# Editing a helical minibinder against CyaY

The target was the iron-sulfur cluster assembly protein CyaY from Cupriavidus metallidurans.

Target sequence: MPPLSESEFLALASKALDQLEAAIEAAADAADADVEINRTGNVMELEFEDGSKIIVNSQAPMQELWVAAKAGGFHFRNDGSKWVDTRGGGELYAALSGYMSQQAGVTLTLK

Starting binder: NKKLILKVSQFFRKLFDSVVDVYKELKEDEGLSEEEKDKVTSLMFKLVLKIIKIKQKIIKFIKNN

Folding the sequences together gives this model.
Amino acid sequence: MPPLSESEFLALASKALDQLEAAIEAAADAADADVEINRTGNVMELEFEDGSKIIVNSQAPMQELWVAAKAGGFHFRNDGSKWVDTRGGGELYAALSGYMSQQAGVTLTLK
Amino acid sequence: NKKLILKVSQFFRKLFDSVVDVYKELKEDEGLSEEEKDKVTSLMFKLVLKIIKIKQKIIKFIKNN
């Protein structure tokens, strides 16, 4: 996929974060899990009952989404249809489901 | 201007990774109490948020000058 303009990337990333926020709310509700979401622009913070966080943020110059979790630091790129870990860790929703499940202490599945 | 923004972003990408890597090593230390592990985790996330904010300020400065 050719590189996006800055404005194209910002729109794509904003949509990804909006969709991700809705998916997280639905997954947390389905599992009766307490996940607090705080979003400021291109940065989304998840807070879990143990006080830990997951931080998801977009980085336009790199055309990536960055994720910080107890599991590690990760970077995702869009391949035209989905966000994929730059180091072979798979698709964003599947990966983030794993990170969130670890920190929530219950299985959470993003859809 | 674009070259400088890319260089700064590559630096912060490495910094972001390094902060989380140091946290993972500290978390694996068996000499830490649960309270100490929680404190290290909290400091790691605070530092990550500060790194993101500082990067945003630097990029904004570059674009405005």
């Amino acid at each position: 996929m050719p590189p996006l303009s800055e404005s194209e990337f910002l729109a794509l990333a904003s949509k990804a974060l909006d969709q991700l926020e809705a998916a997280i709310e639905a997954a947390a509700d389905a599992a009766d899990a307490d996940v607090e979401i705080n979003r400021t622009g291109n940065v989304m913070e998840l807070e879990f009952e143990d006080g830990s966080k997951i931080i998801v943020n977009s980085q336009a110059p790199m055309q990536e989404l960055w994720v910080a979790a107890k599991a590690g630091g990760f970077h995702f790129r869009n391949d035209g249809s989905k966000w994929v870990d730059t180091r072979g860790g798979g698709e964003l929703y599947a990966a983030l489901s794993g990170y969130m499940s670890q920190q929530a202490g219950v299985t959470l599945t993003l859809k | 201007n674009k070259k400088l923004i890319l260089k700064v972003s590559q630096f912060f990408r490495k910094l972001f990774d390094s902060v989380v890597d140091v946290y993972k090593e500290l978390k694996e230390d068996e000499g830490l109490s649960e309270e100490e592990k929680d404190k290290v985790t909290s400091l790691m996330f605070k530092l990550v948020l500060k790194i993101i904010k500082i990067k945003q300020k630097i990029i904004k400065f570059i674009k405005n000058n």

Every structure and outcome described here was predicted by computation, not measured.

## 1. F45Y

F45Y added a hydroxyl to a ring on binder helix 2 that lay against target S52, K53, I55, A68 and A69. The predicted effect was strongly negative. The tyrosine hydrogen-bonded to the target's K53 backbone but left A68 and A69, suggesting that accommodating the hydroxyl pulled the ring out of a snug nonpolar seat.

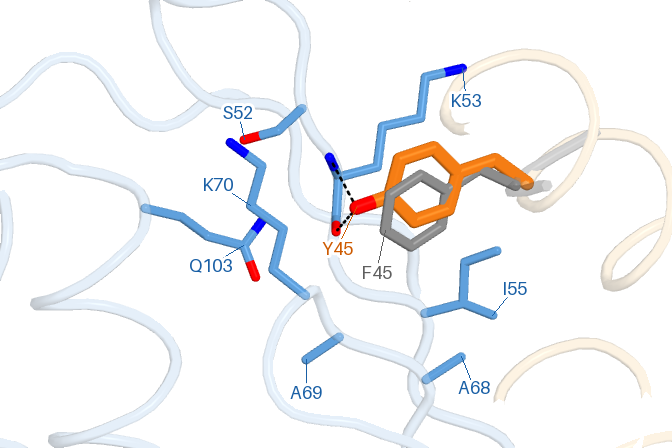
F45Y, with the old side chain gray, the new one orange and target residues, including K53, I55 and A68, blue. Dashes in these pictures mark polar contacts in a single prediction; the discussion ignores those that don't recur across predictions.

## 2. K24F

On binder helix 1, K24F replaced a lysine that touched target A71 and hydrogen-bonded to its backbone. This mutant was predicted to be neutral and was not kept. The phenylalanine settled against target K70 while binder Y23 lost its contact there, perhaps an even trade.

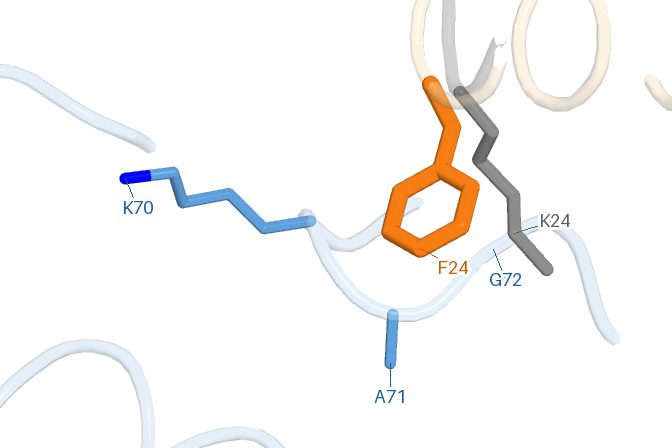
K24F beside target K70, A71 and G72.

## 3. Y23W

Y23W enlarged the helix 1 aromatic that rested on target K70. It was predicted to be harmless, and the starting design remained the best so far. Tryptophan met the same loop residue and found no new partner for its extra surface.

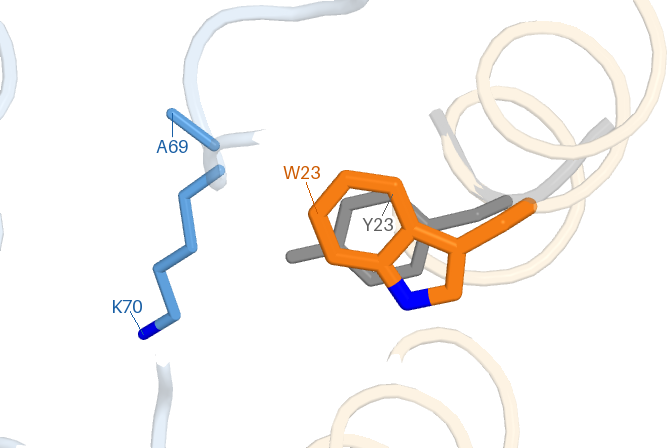
Y23W near target A69 and K70.

## 4. K55H

Binder K55, on helix 2, leaned on target Q59 and hydrogen-bonded to it. The K55H mutant was superior by the score and became the best design so far. Histidine kept the hydrogen bond without the packing, so the contacts did not explain the gain, although a less flexible side chain may cost less to hold in place.

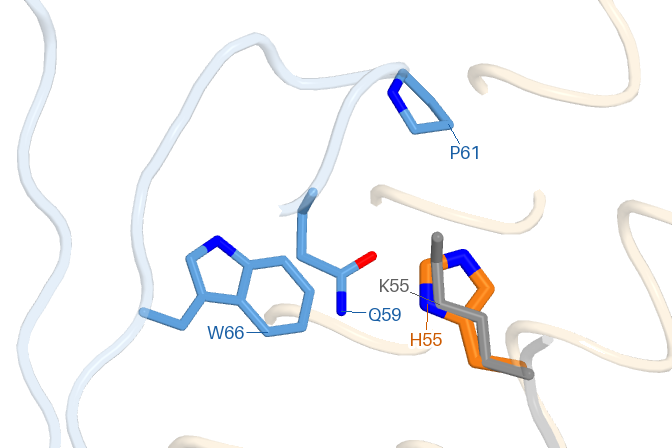
K55H with target Q59, P61 and W66.

## 5. T41Q and H55V

On helix 2, T41Q lengthened a residue that grazed target S52 and K70, while H55V replaced the hydrogen-bond partner of target Q59. Together they were predicted to be very harmful. The glutamine packed against S52 and K70, but the valine scarcely reached Q59. Losing that hydrogen bond was a plausible cause, though neither edit was tested alone.

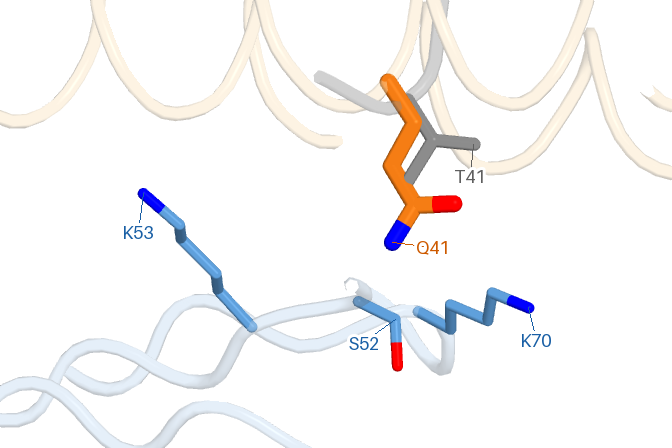
T41Q beside target S52, K53 and K70.

## 6. R13H

R13H altered a busy helix 1 position: the arginine formed a salt bridge with target E64, lay against W66 and H75, hydrogen-bonded to H75 and sat near the positive charge of R87. The predicted effect was neutral, and arginine stayed. Histidine preserved the ring contacts and hydrogen bond and reached target M62. That packing, with less charge repulsion, may have offset the lost salt bridge.

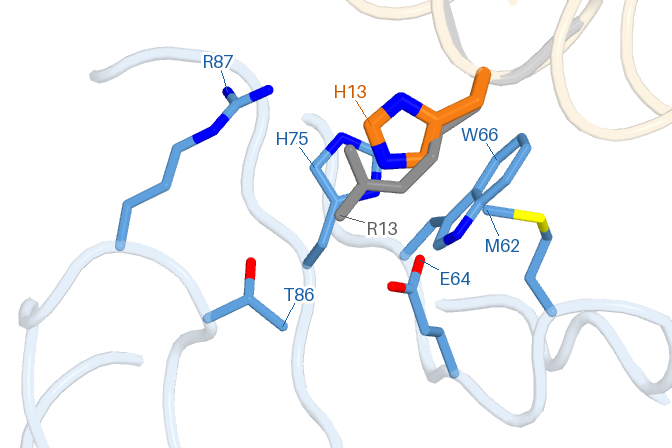
R13H among target M62, E64, W66, H75 and R87.

## 7. Y23N

Y23N put a small amide in place of the helix 1 ring lying on target K70. The mutant was level with the best design so far by the score and was set aside. Asparagine still touched K70, so this contact apparently did not require an aromatic.

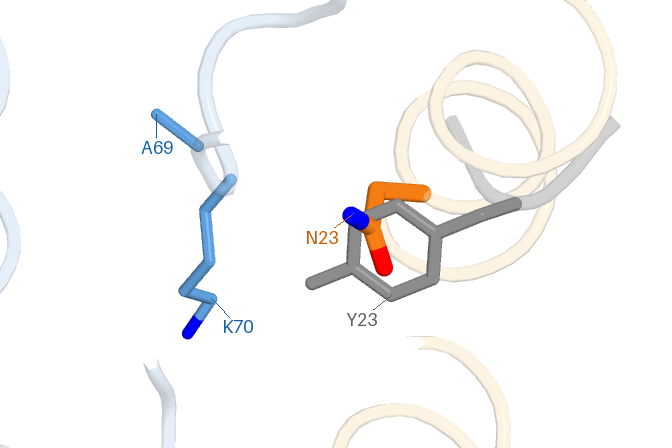
Y23N next to target A69 and K70.

## 8. K24F

K24F was tried again, now in the H55 binder, where the lysine touched target A71 without a hydrogen bond. This time it was predicted to be deleterious. The ring only brushed target K70 and A71, so it probably surrendered the lysine's contact without the compensation it had found earlier.

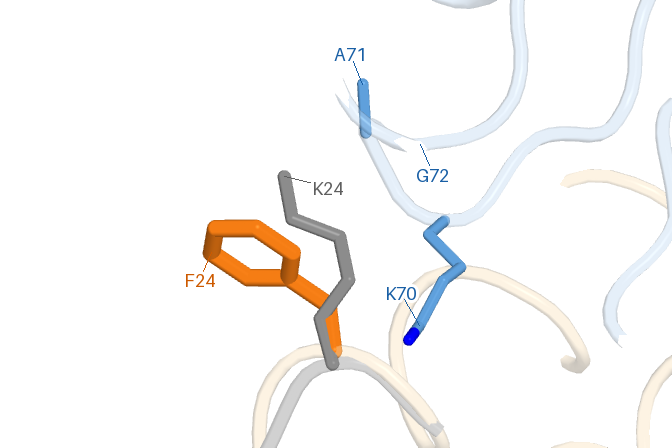
K24F alongside target K70, A71 and G72.

## 9. L6Q

Early in helix 1, L6Q replaced a leucine that only skimmed target P61 and M62. The edit was predicted to be harmless but was not carried forward. Glutamine hydrogen-bonded to the P61 backbone, while binder Q56 lost its bond to target N42, possibly cancelling any benefit.

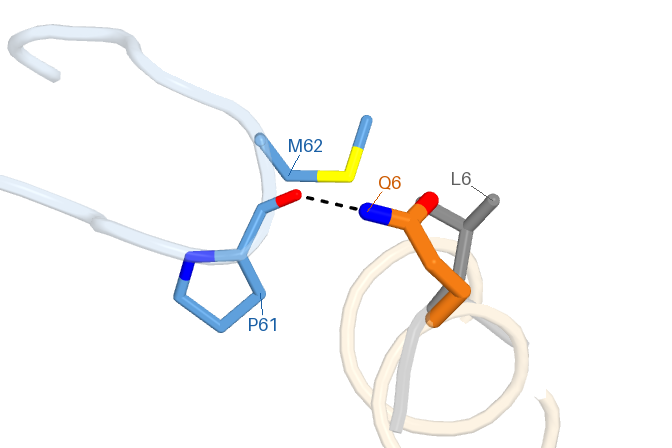
L6Q near target P61 and M62.

## 10. I52G

I52G removed the helix 2 side chain that sat against target N57. The predicted effect was negative. Glycine made no lasting contact with the target, and the bond from binder Q56 to target N42 disappeared. A gap over the target's sheet and glycine's tendency to loosen helices could both have contributed.

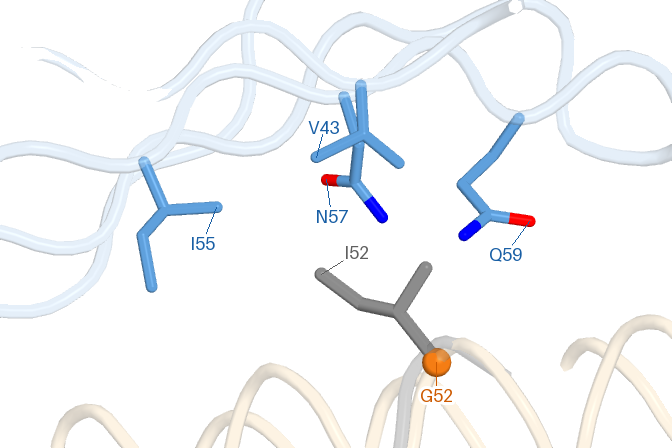
I52G facing target V43, I55, N57 and Q59.

## 11. R13Y

R13Y exchanged the arginine that paired with target E64 and contacted W66 and H75 for a polar aromatic. It was predicted to be neutral, leaving the best design so far unchanged. Tyrosine covered target M62, W66 and H75 and hydrogen-bonded to R87. As with histidine, other interactions seemed able to stand in for the salt bridge.

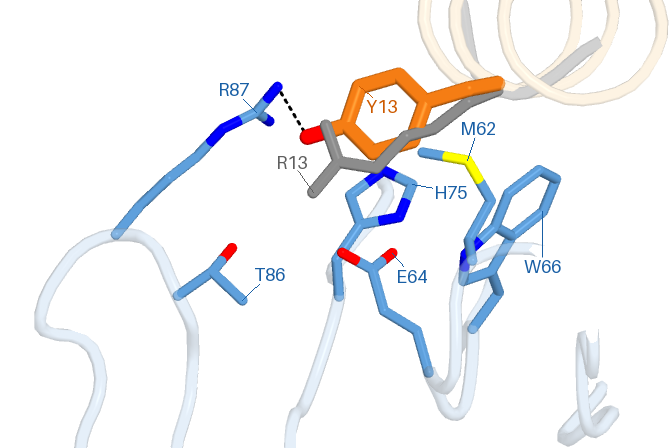
R13Y amid target M62, E64, W66, H75 and R87.

## 12. F16L and K27Q

On helix 1, F16L shrank a residue spanning target W66, V67 and A68, and K27Q replaced a lysine hydrogen-bonded to the target's K70 backbone. The predicted effect was negligible, and neither was kept. Leucine retained only W66, and glutamine had no stable partner. New packing of binder F45 on target K70 and binder H55 on target W66 may have made up the difference.

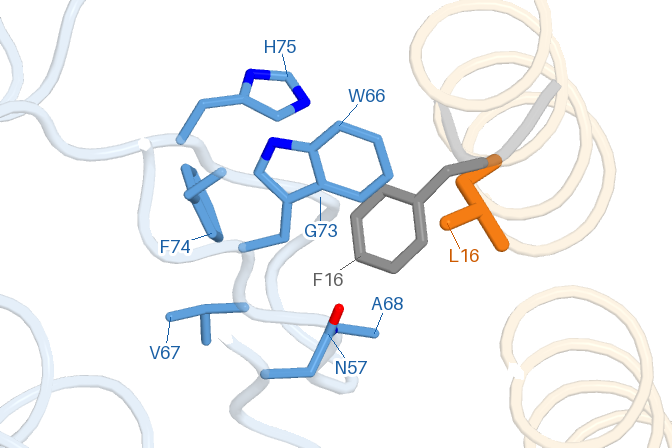
F16L with target W66, V67, A68 and H75.

## 13. V20K and V48M

V20K put a charge where helix 1 covered target G72 and G73, and V48M lengthened a helix 2 residue touching target I55 and A68. This mutant was far inferior by the score. The lysine lay against target R87, a like charge, and the methionine contacted A68 and G72, leaving I55. Repulsion and disturbed packing were both plausible, but their shares could not be separated.

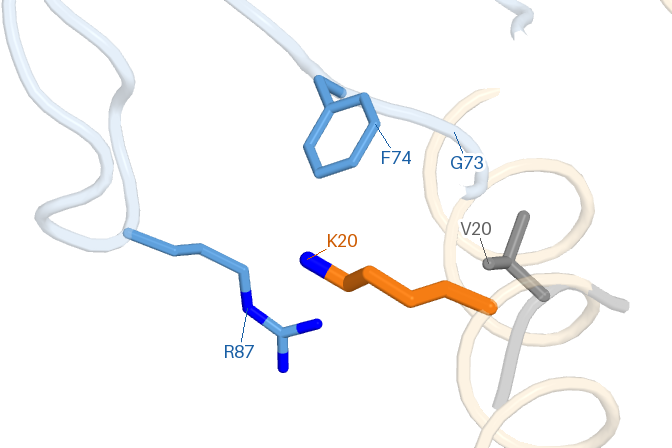
V20K near target G73, F74 and R87, with the old binder laid onto the new pose.

## 14. K3E and Q10K

K3E reversed a helix 1 charge that had no settled contact with the target, and Q10K changed a residue resting on target M62. The pair was predicted to be neutral and was not adopted. The glutamate stayed free and the lysine still met M62, suggesting that charge mattered little at this end of the helix.

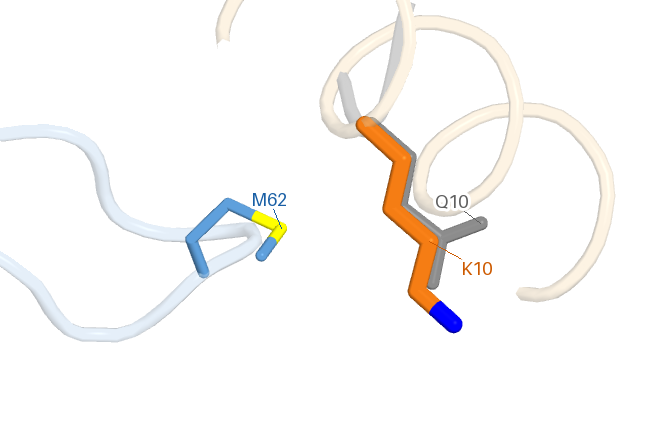
Q10K beside target M62.

## 15. R13L

R13L put a purely nonpolar side chain in place of the arginine that bonded to target E64 and H75 and lay on W66. It was predicted to be harmful. Leucine still touched W66 and H75 but made no polar interaction. Arginine, histidine and tyrosine had each offered a flat group and a hydrogen bond, which this partly polar patch seemed to prefer.

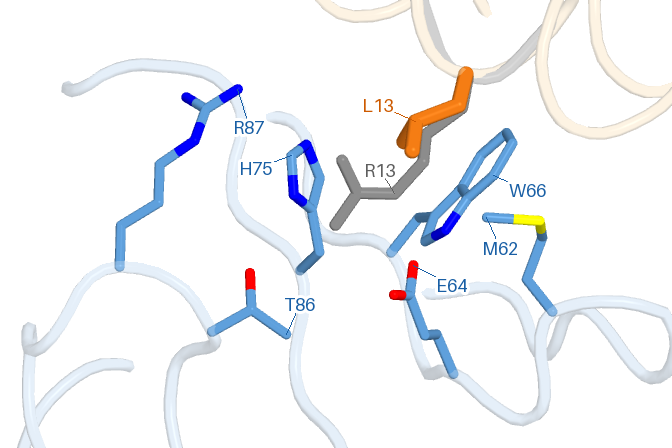
R13L among target E64, W66, H75 and R87.

## 16. V20I and E25K

V20I added a carbon to the valine over target G72 and G73, while E25K reversed a helix 1 charge that did not steadily engage the target. The combination was predicted to be beneficial and became the best design so far. Isoleucine kept both glycines and reached target A68, whereas the lysine found no partner. Extra nonpolar packing was the likelier reason, though this mutant alone could not establish it.

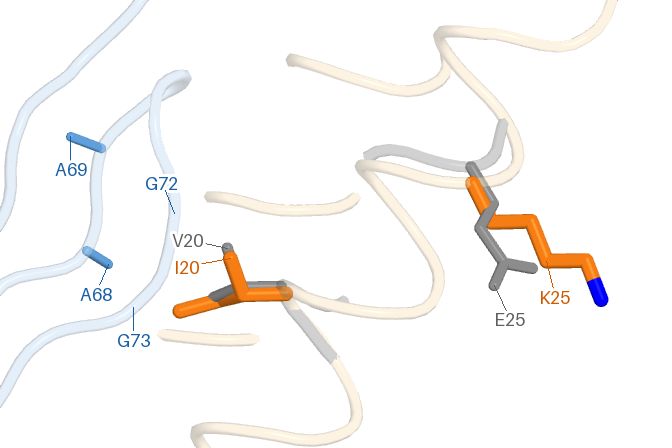
V20I and E25K, with target A68, G72 and G73.

## 17. K39E

K39E reversed a charge on helix 2, at a position without a consistent target contact. The score barely distinguished it from the best design so far, and lysine stayed. Glutamate did not engage the target either, which probably explained the neutral prediction.

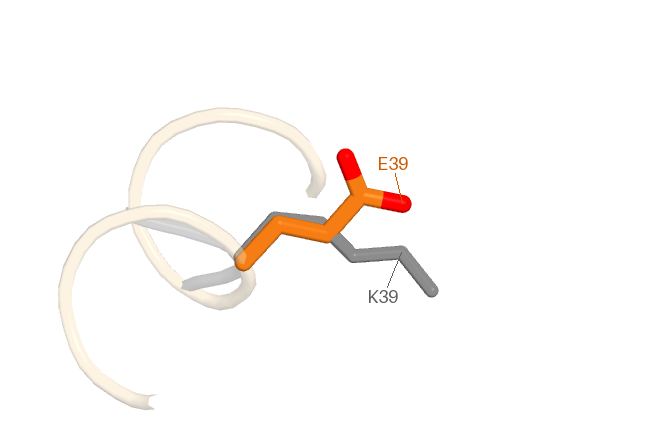
K39E, with no target residue close enough to be drawn.

## 18. I20V

I20V trimmed the isoleucine on target A68, G72 and G73 back to valine, leaving binder K25 in place. The mutant was inferior by the score. Valine lost A68, as did binder F45. This reversal isolated position 20 and supported the inference that isoleucine's extra reach had driven the earlier gain.

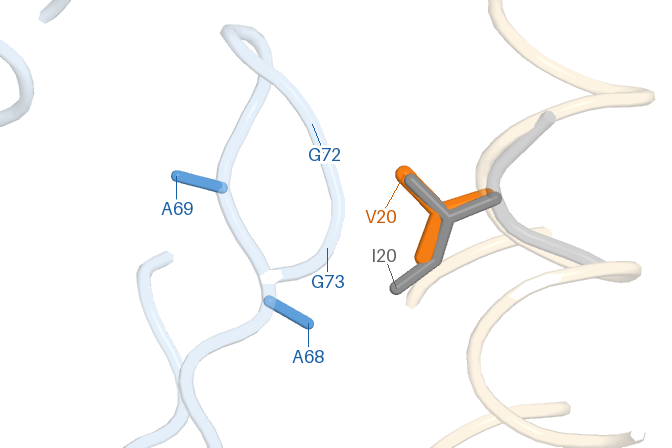
I20V over target A68, G72 and G73.

## 19. I20M

I20M swapped the same isoleucine, lying across target A68, G72 and G73, for a longer, unbranched side chain. It was predicted to be slightly helpful and was kept. Methionine held the same partners, while binder F16 gained target G73 and H75 and left V67. Hydrogen bonds to target T86 and the A71 backbone were lost, so a more adaptable fit may have only narrowly outweighed its costs.

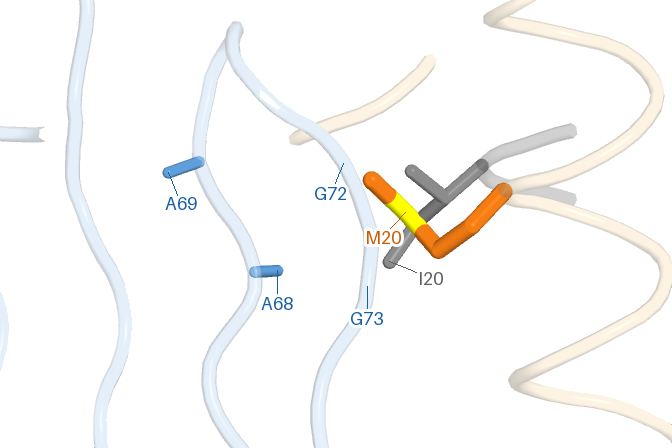
I20M against target A68, G72 and G73.

## The final design

The best design overall carried V20M, E25K and K55H and was far superior to the start by the score, with a confidently predicted interface.

Final binder: NKKLILKVSQFFRKLFDSVMDVYKKLKEDEGLSEEEKDKVTSLMFKLVLKIIKIHQKIIKFIKNN

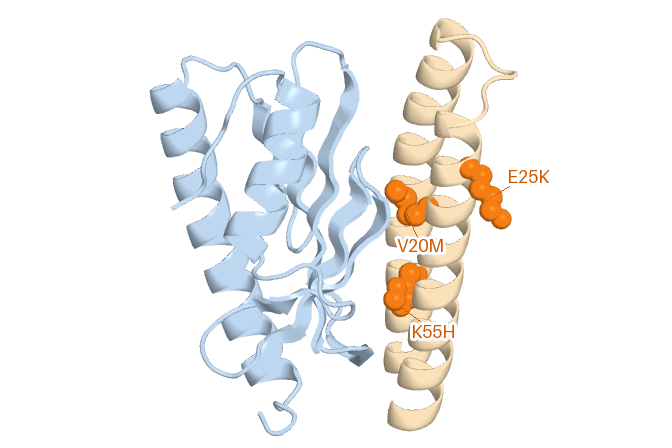
The final complex, with the target pale blue, the binder pale orange and side chains that differ from the start as orange spheres.

## What this target wants from a binder

The predictions favored nonpolar cover for the target's sheet around I55, A68, G72 and G73. Binder position 20 did best with methionine, closely followed by isoleucine, probably because these small target residues left room for more than valine. Position 45 preferred phenylalanine to tyrosine, and position 52 isoleucine to glycine. Binder F16, V48 and L49 completed this surface, though none was tested alone.

Around that core, the predictions favored hydrogen-bonding side chains: histidine at binder position 55 facing target Q59, and arginine, histidine or tyrosine, rather than leucine, at position 13 against target W66 and H75. Salt bridges from binder D17 to target R87 and binder K63 to target E6 remained in the final model but were never probed. Binder positions 3, 6, 10, 23 and 39 tolerated the edits tried.

Phenylalanine at binder position 24 was neutral at best. The changes most clearly to avoid, by these predictions, were a hydroxyl on the ring at 45, lysine at 20 combined with methionine at 48, and glutamine at 41 combined with valine at 55.